# Designing a nanobody against an NfeD-like protein

The target is an NfeD-like C-terminal domain-containing protein from Actinomycetes.

Target sequence: MARDASAVGRVGELVHPTRGADGPGEVKVRIRGASEIYLAWSEEPLPAGTAVLVVESRGARTVDVVPWSSPLPD

Starting nanobody, numbered sequentially: QWQLVESGGGLVQAGGSLRLSCTASGFPISSYIMGWYRQTAGNEREWVAFINRRGTPNYADSVKGRFTISRDNAKNTVYLQMNSLKPEDTAVYYCAAFNIRPSSGNHWGQGTPVTVSS

Computed backbone of the complex, before any changes:
Amino acid sequence: MARDASAVGRVGELVHPTRGADGPGEVKVRIRGASEIYLAWSEEPLPAGTAVLVVESRGARTVDVVPWSSPLPD
Amino acid sequence: QWQLVESGGGLVQAGGSLRLSCTASGFPISSYIMGWYRQTAGNEREWVAFINRRGTPNYADSVKGRFTISRDNAKNTVYLQMNSLKPEDTAVYYCAAFNIRPSSGNHWGQGTPVTVSS
């Protein structure tokens, strides 16, 4: 059974923006050489093109994401 | 300024246990999703576990049932209890903090080495 949990811990790129509580976006994640698309929720809106980290799965190909920044700290 | 400092790594025989700690200074971990990663020579960092701000954990399949992540916001510390260790768990373990806001960077510790011998 392929679970949305396969995406947790992976970095992807938003192909559709998120709108915080107003709606999910879509994240593309590479899993073993294939691209998979998940519905993505984030606490704050994130534009398409944003690198994001998948931190939880809600099931039904729906995940929660946070921004993934470069390795340099602010 | 911020800092994450890991401790508790070392050499242990297969089947043994270790408890890693990661203490933050300069920011409250209560505002962050906390995580552990590990890295072997020549490979990218591998995700091990997350714990969200509410205390809900998530684990990589390779460690489920053996590792437990926990957080103590009052001590500004996150833990990784590692039981039933295998040689494949040998790595440098890194603590990380992830902010939900796009304007903030991620925070990473310097790593603590763990070696599991047969």

All structures and outcomes here are computed predictions, untested by experiment.

## Variant 1

Problem: In the binder's CDR3, I100 contacts target E43, and P102 meets target L46 and P67. What follows from I to V at position 100 and P to L at 102?

Solution: Computed binding goes up. The contacts persist and V100 adds target V66, perhaps through better loop seating. This becomes the template, the running best, replaced only when a variant improves on it.

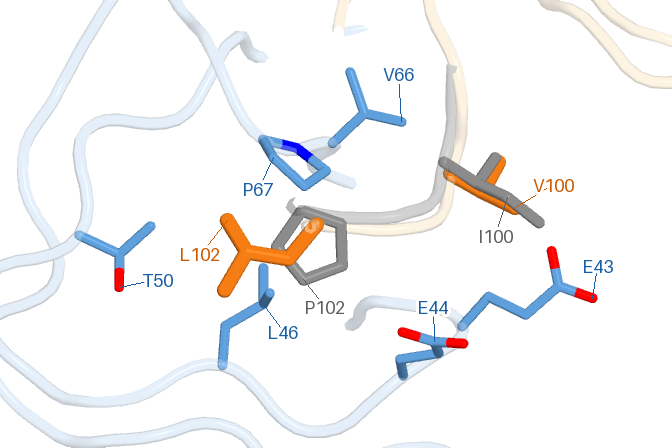
I to V at 100 and P to L at 102 (old gray, new orange), with target E43, L46 and P67 (blue). In every panel, a dashed line is a polar contact in that particular model; some don't hold up in repeat predictions, and the text doesn't count them.

## Variant 2

Problem: CDR1's I33 touches target V55; CDR3's N106 hydrogen-bonds to target S69. How do I to P at position 33 and N to S at 106 fare?

Solution: The predicted loss is large, with no reliable placement. Proline may distort the backbone, or serine may fall short.

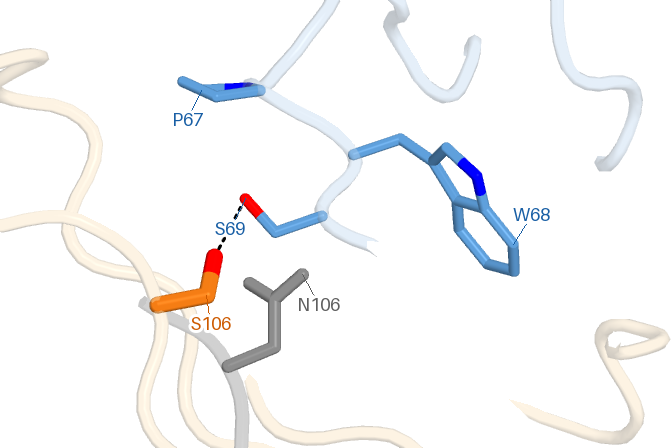
N to S at 106, near target P67, W68 and S69.

## Variant 3

Problem: CDR2's R53 salt-bridges target E43; V100 contacts target E43 and V66. What about R to G at position 53 and V to I at 100?

Solution: Computed binding goes down. I100 keeps its partners, but G53 disengages and binder R101 loses its bridge to target E44. These losses apparently outweigh new contacts with target E56 and V66.

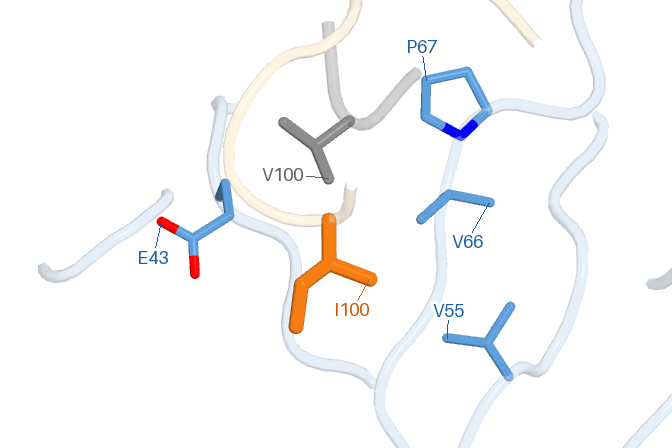
V to I at 100, beside target E43 and V66.

## Variant 4

Problem: In CDR2, N52 hydrogen-bonds to target E56, which T56 grazes. What do N to V at position 52 and T to P at 56 do?

Solution: They are predicted to be severely damaging. V52 only brushes target V55 and E56, and P56 loses contact. Valine's inability to replace the hydrogen bond may contribute.

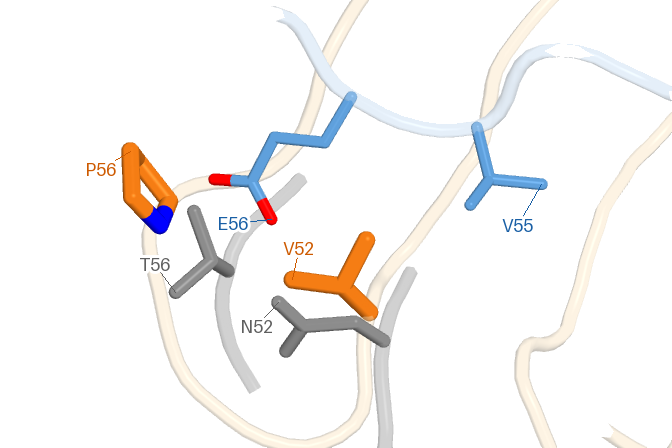
N to V at 52 and T to P at 56, near target V55 and E56.

## Variant 5

Problem: CDR2's F50 covers target V8, G9, L53 and V55; R53 pairs with target E43; L102 meets target L46 and P67. What follows from F to S at position 50, R to Y at 53 and L to Y at 102?

Solution: Computed binding drops sharply, and the binder's placement is uncertain. Serine probably leaves the hydrophobic patch uncovered.

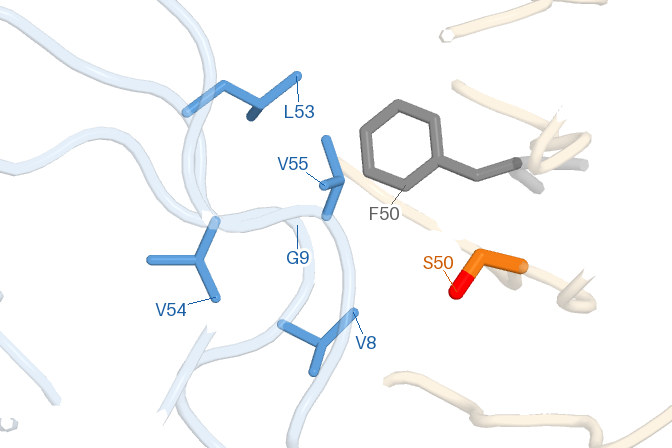
F to S at 50, facing target V8, L53 and V55.

## Variant 6

Problem: With F50 on that patch and R53 bridging target E43, how do F to L at position 50 and R to H at 53 fare?

Solution: They bring a predicted loss. L50 keeps only target V55, H53 disengages, and CDR3 loses packing on target E44, L46 and P67. Leucine may be too small.

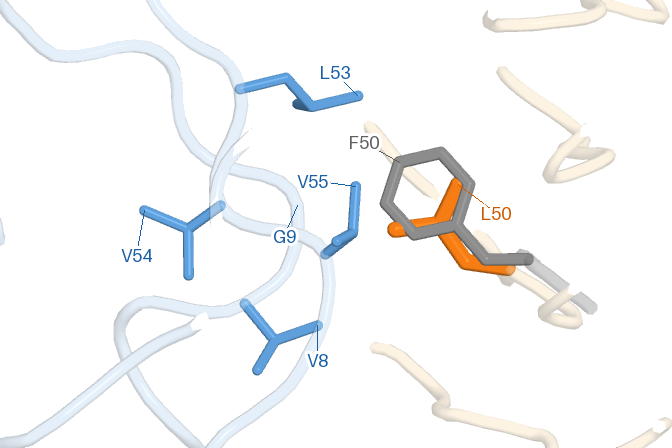
F to L at 50, facing target V8, L53 and V55.

## Variant 7

Problem: In CDR3, N99 skims target V66 and P67, while R101 salt-bridges target E44. What about N to G at position 99 and R to K at 101?

Solution: The pair is predicted to be advantageous and joins the template. K101 touches target E44 without bridging, while binder L102 and N106 gain backbone-mediated hydrogen bonds to target E44 and S69, respectively. Glycine may let the loop settle.

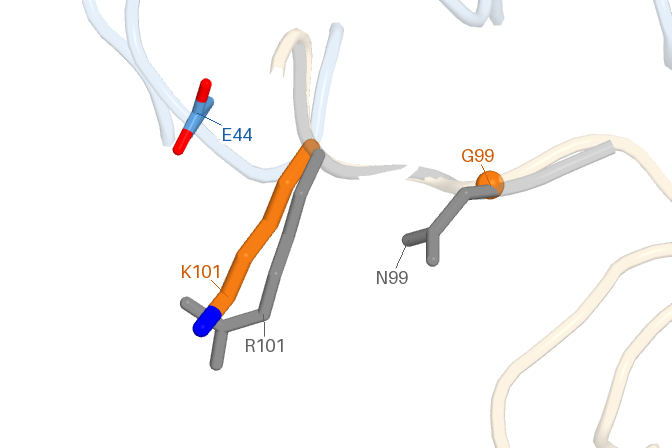
N to G at 99 and R to K at 101, with target E44.

## Variant 8

Problem: CDR3's F98 rests against target L53 and W68; N106 hydrogen-bonds to the target backbone at P67 and S69. What do F to L at position 98 and N to R at 106 do?

Solution: Computed binding falls steeply, leaving no dependable arrangement. Losing either the ring or the compact amide could be responsible.

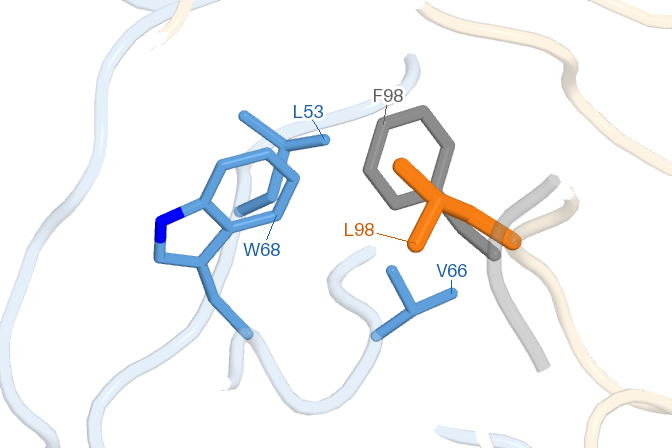
F to L at 98, beside target L53 and W68.

## Variant 9

Problem: F98 contacts target L53 and W68; L102 meets target P67 and hydrogen-bonds through its backbone to target E44. How do F to Y at position 98 and L to F at 102 fare?

Solution: A large predicted loss results. Packing persists, but that hydrogen bond disappears. The added hydroxyl or bulk may fit poorly.

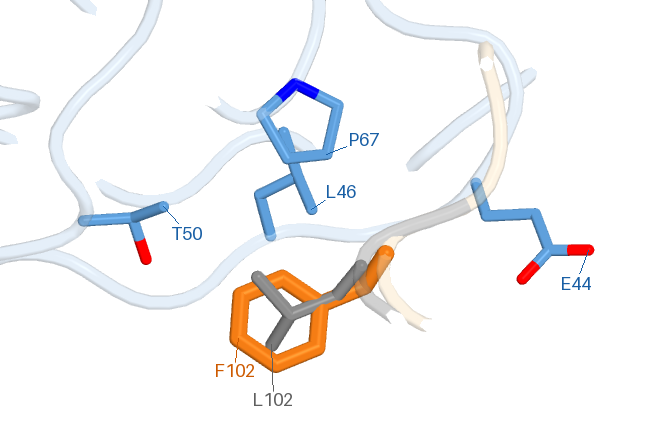
L to F at 102, near target E44 and P67.

## Variant 10

Problem: I33 touches target V55, and F98 target L53 and W68. What follows from I to L at position 33 and F to R at 98?

Solution: This is predicted to be very damaging. Both keep their partners, but binder F50 loses target V8, and framework W108 loses target W68. Charge probably suits this hydrophobic surface badly.

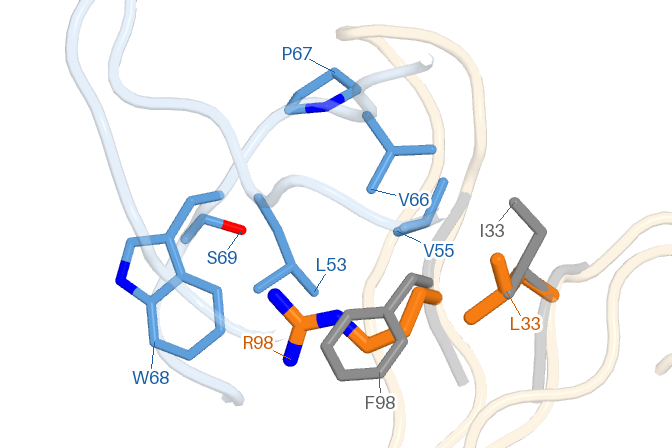
I to L at 33 and F to R at 98, with target L53, V55 and W68.

## Variant 11

Problem: I33 meets target V55, K101 meets target E44, and CDR3's S104 has no stable partner. What about I to V at position 33, K to T at 101 and S to G at 104?

Solution: Computed binding rises, and the template takes all three substitutions. Their contacts are unchanged, explaining little, though binder W108 now reaches target P73.

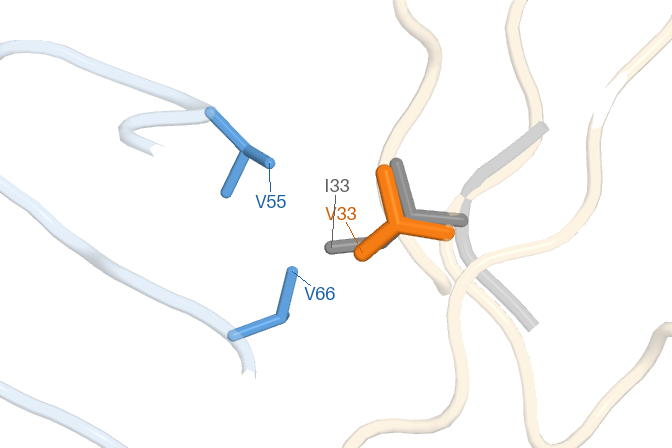
I to V at 33, beside target V55 and V66.

## Variant 12

Problem: G99 grazes target V66 and P67; T101 contacts target E44. What do G to Y at position 99 and T to I at 101 do?

Solution: The predicted loss is substantial. Local contacts remain, but binder N106 loses its hydrogen bond to target P67. Bulk at 99 may displace the loop.

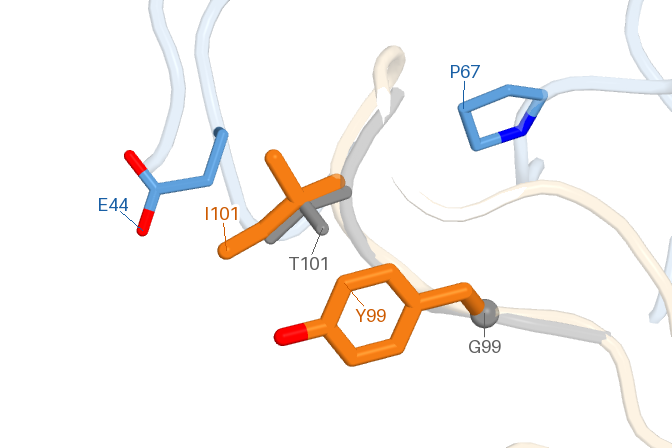
G to Y at 99 and T to I at 101, near target E44 and P67.

## Variant 13

Problem: N52 hydrogen-bonds to target E56; G99 skims target V66 and P67. How do N to H at position 52 and G to W at 99 fare?

Solution: Computed binding goes far down. H52 forfeits the hydrogen bond, W99 gains nothing, and binder N106 again loses target P67, suggesting loop strain.

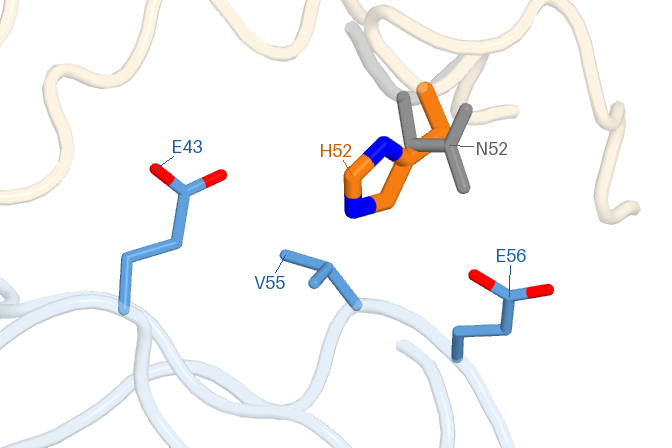
N to H at 52, near target E43, V55 and E56.

## Variant 14

Problem: F50 covers the hydrophobic patch, while R53 and V100 engage target E43. What follows from F to M at position 50, R to Y at 53 and V to P at 100?

Solution: The combination is predicted to be damaging. P100 retains its contact, but Y53 disengages and M50 misses target V8 and G9. Reduced coverage may be the cause.

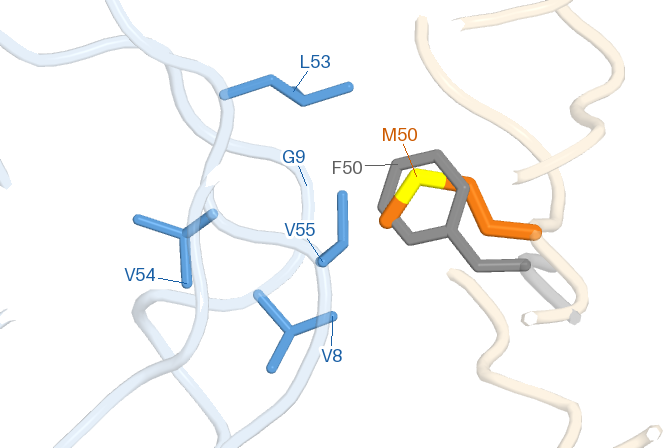
F to M at 50, facing target V8, G9, L53 and V55.

## Variant 15

Problem: V100 touches target E43; L102 engages target E44, L46 and P67. What about V to W at position 100 and L to Y at 102?

Solution: There is a large predicted loss. Yet W100 adds target V55, D64 and V66, and Y102 hydrogen-bonds to target T50. Contacts explain this poorly; crowding is possible, since binder N106 loses packing against target S69.

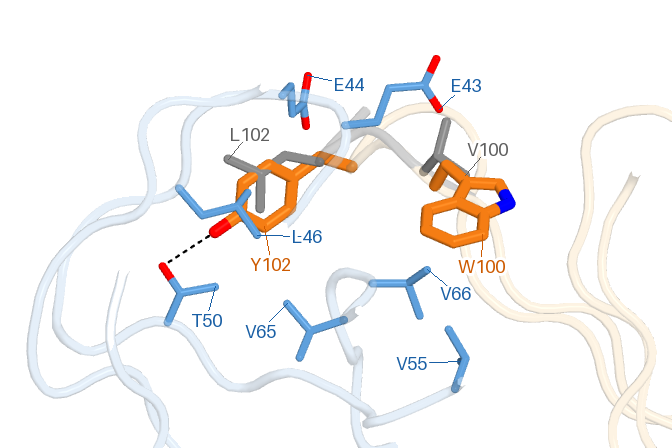
V to W at 100 and L to Y at 102, with target E43, T50 and V66.

## Variant 16

Problem: In CDR2, R53 salt-bridges target E43 and N58 lies against target E56. What do R to I at position 53 and N to T at 58 do?

Solution: They give a predicted gain and enter the template. I53 packs against target E43, T58 makes only glancing contacts, and binder V33 adds target V66. Neighbouring R54 takes over the salt bridge, plausibly making R53 dispensable.

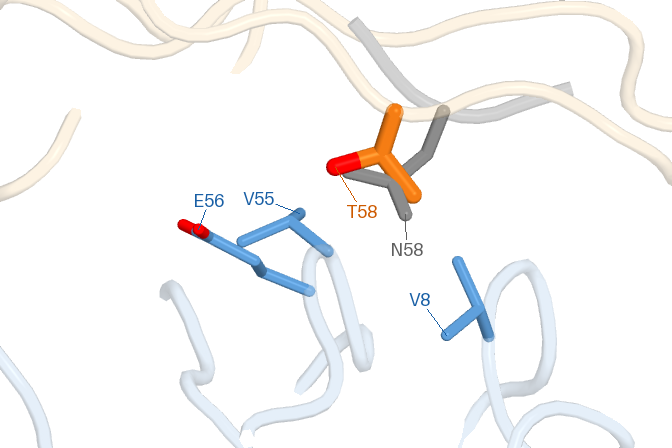
N to T at 58, near target V8, V55 and E56.

## Variant 17

Problem: V33 contacts target V55 and V66, F50 covers the hydrophobic patch, and T58 brushes its edge. How do V to I at position 33, F to Y at 50 and T to Y at 58 fare?

Solution: Computed binding plunges, with no trustworthy placement. Earlier templates carried I33, so the tyrosines seem likelier causes, perhaps through crowding.

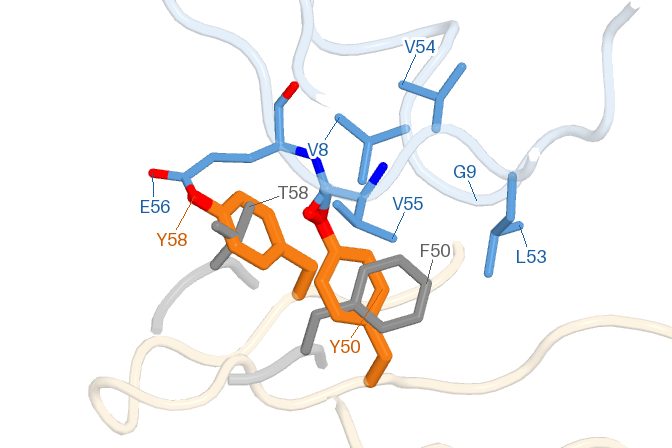
F to Y at 50 and T to Y at 58, with target V8, V55 and E56.

## What this target wants

Variant 16 is the overall best, with a large predicted gain over the start.

Final sequence: QWQLVESGGGLVQAGGSLRLSCTASGFPISSYVMGWYRQTAGNEREWVAFINIRGTPTYADSVKGRFTISRDNAKNTVYLQMNSLKPEDTAVYYCAAFGVTLSGGNHWGQGTPVTVSS

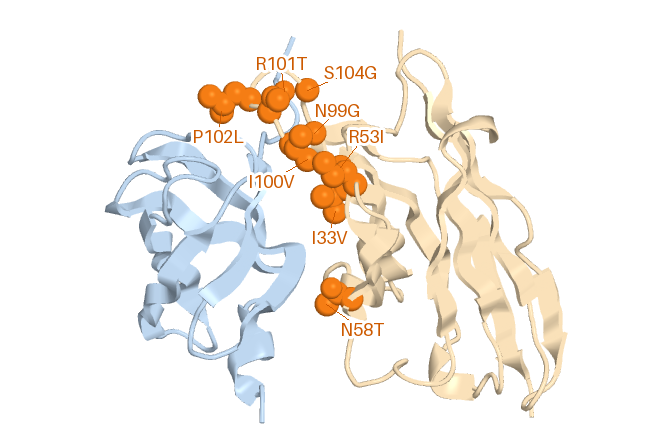
The final complex, with target pale blue, binder pale orange and substituted side chains as orange spheres.

The predictions favor aromatic cover for the target's hydrophobic surface: binder W47 and F50 over target V8 and G9, F50 and F98 on target L53, and F98 and W108 against target W68. They also favor compact hydrogen-bonding amides at binder 52 and 106, and a CDR2 arginine paired with target E43.

Elsewhere in the binder, they prefer valine at 33 and 100, glycine at 99, threonine at 101 and leucine at 102. They disfavor replacing F50, N52, F98 or N106, and putting aromatic rings at 99, 100 or 102, even when contacts increase. Because substitutions always came in groups, each single-position preference remains an inference.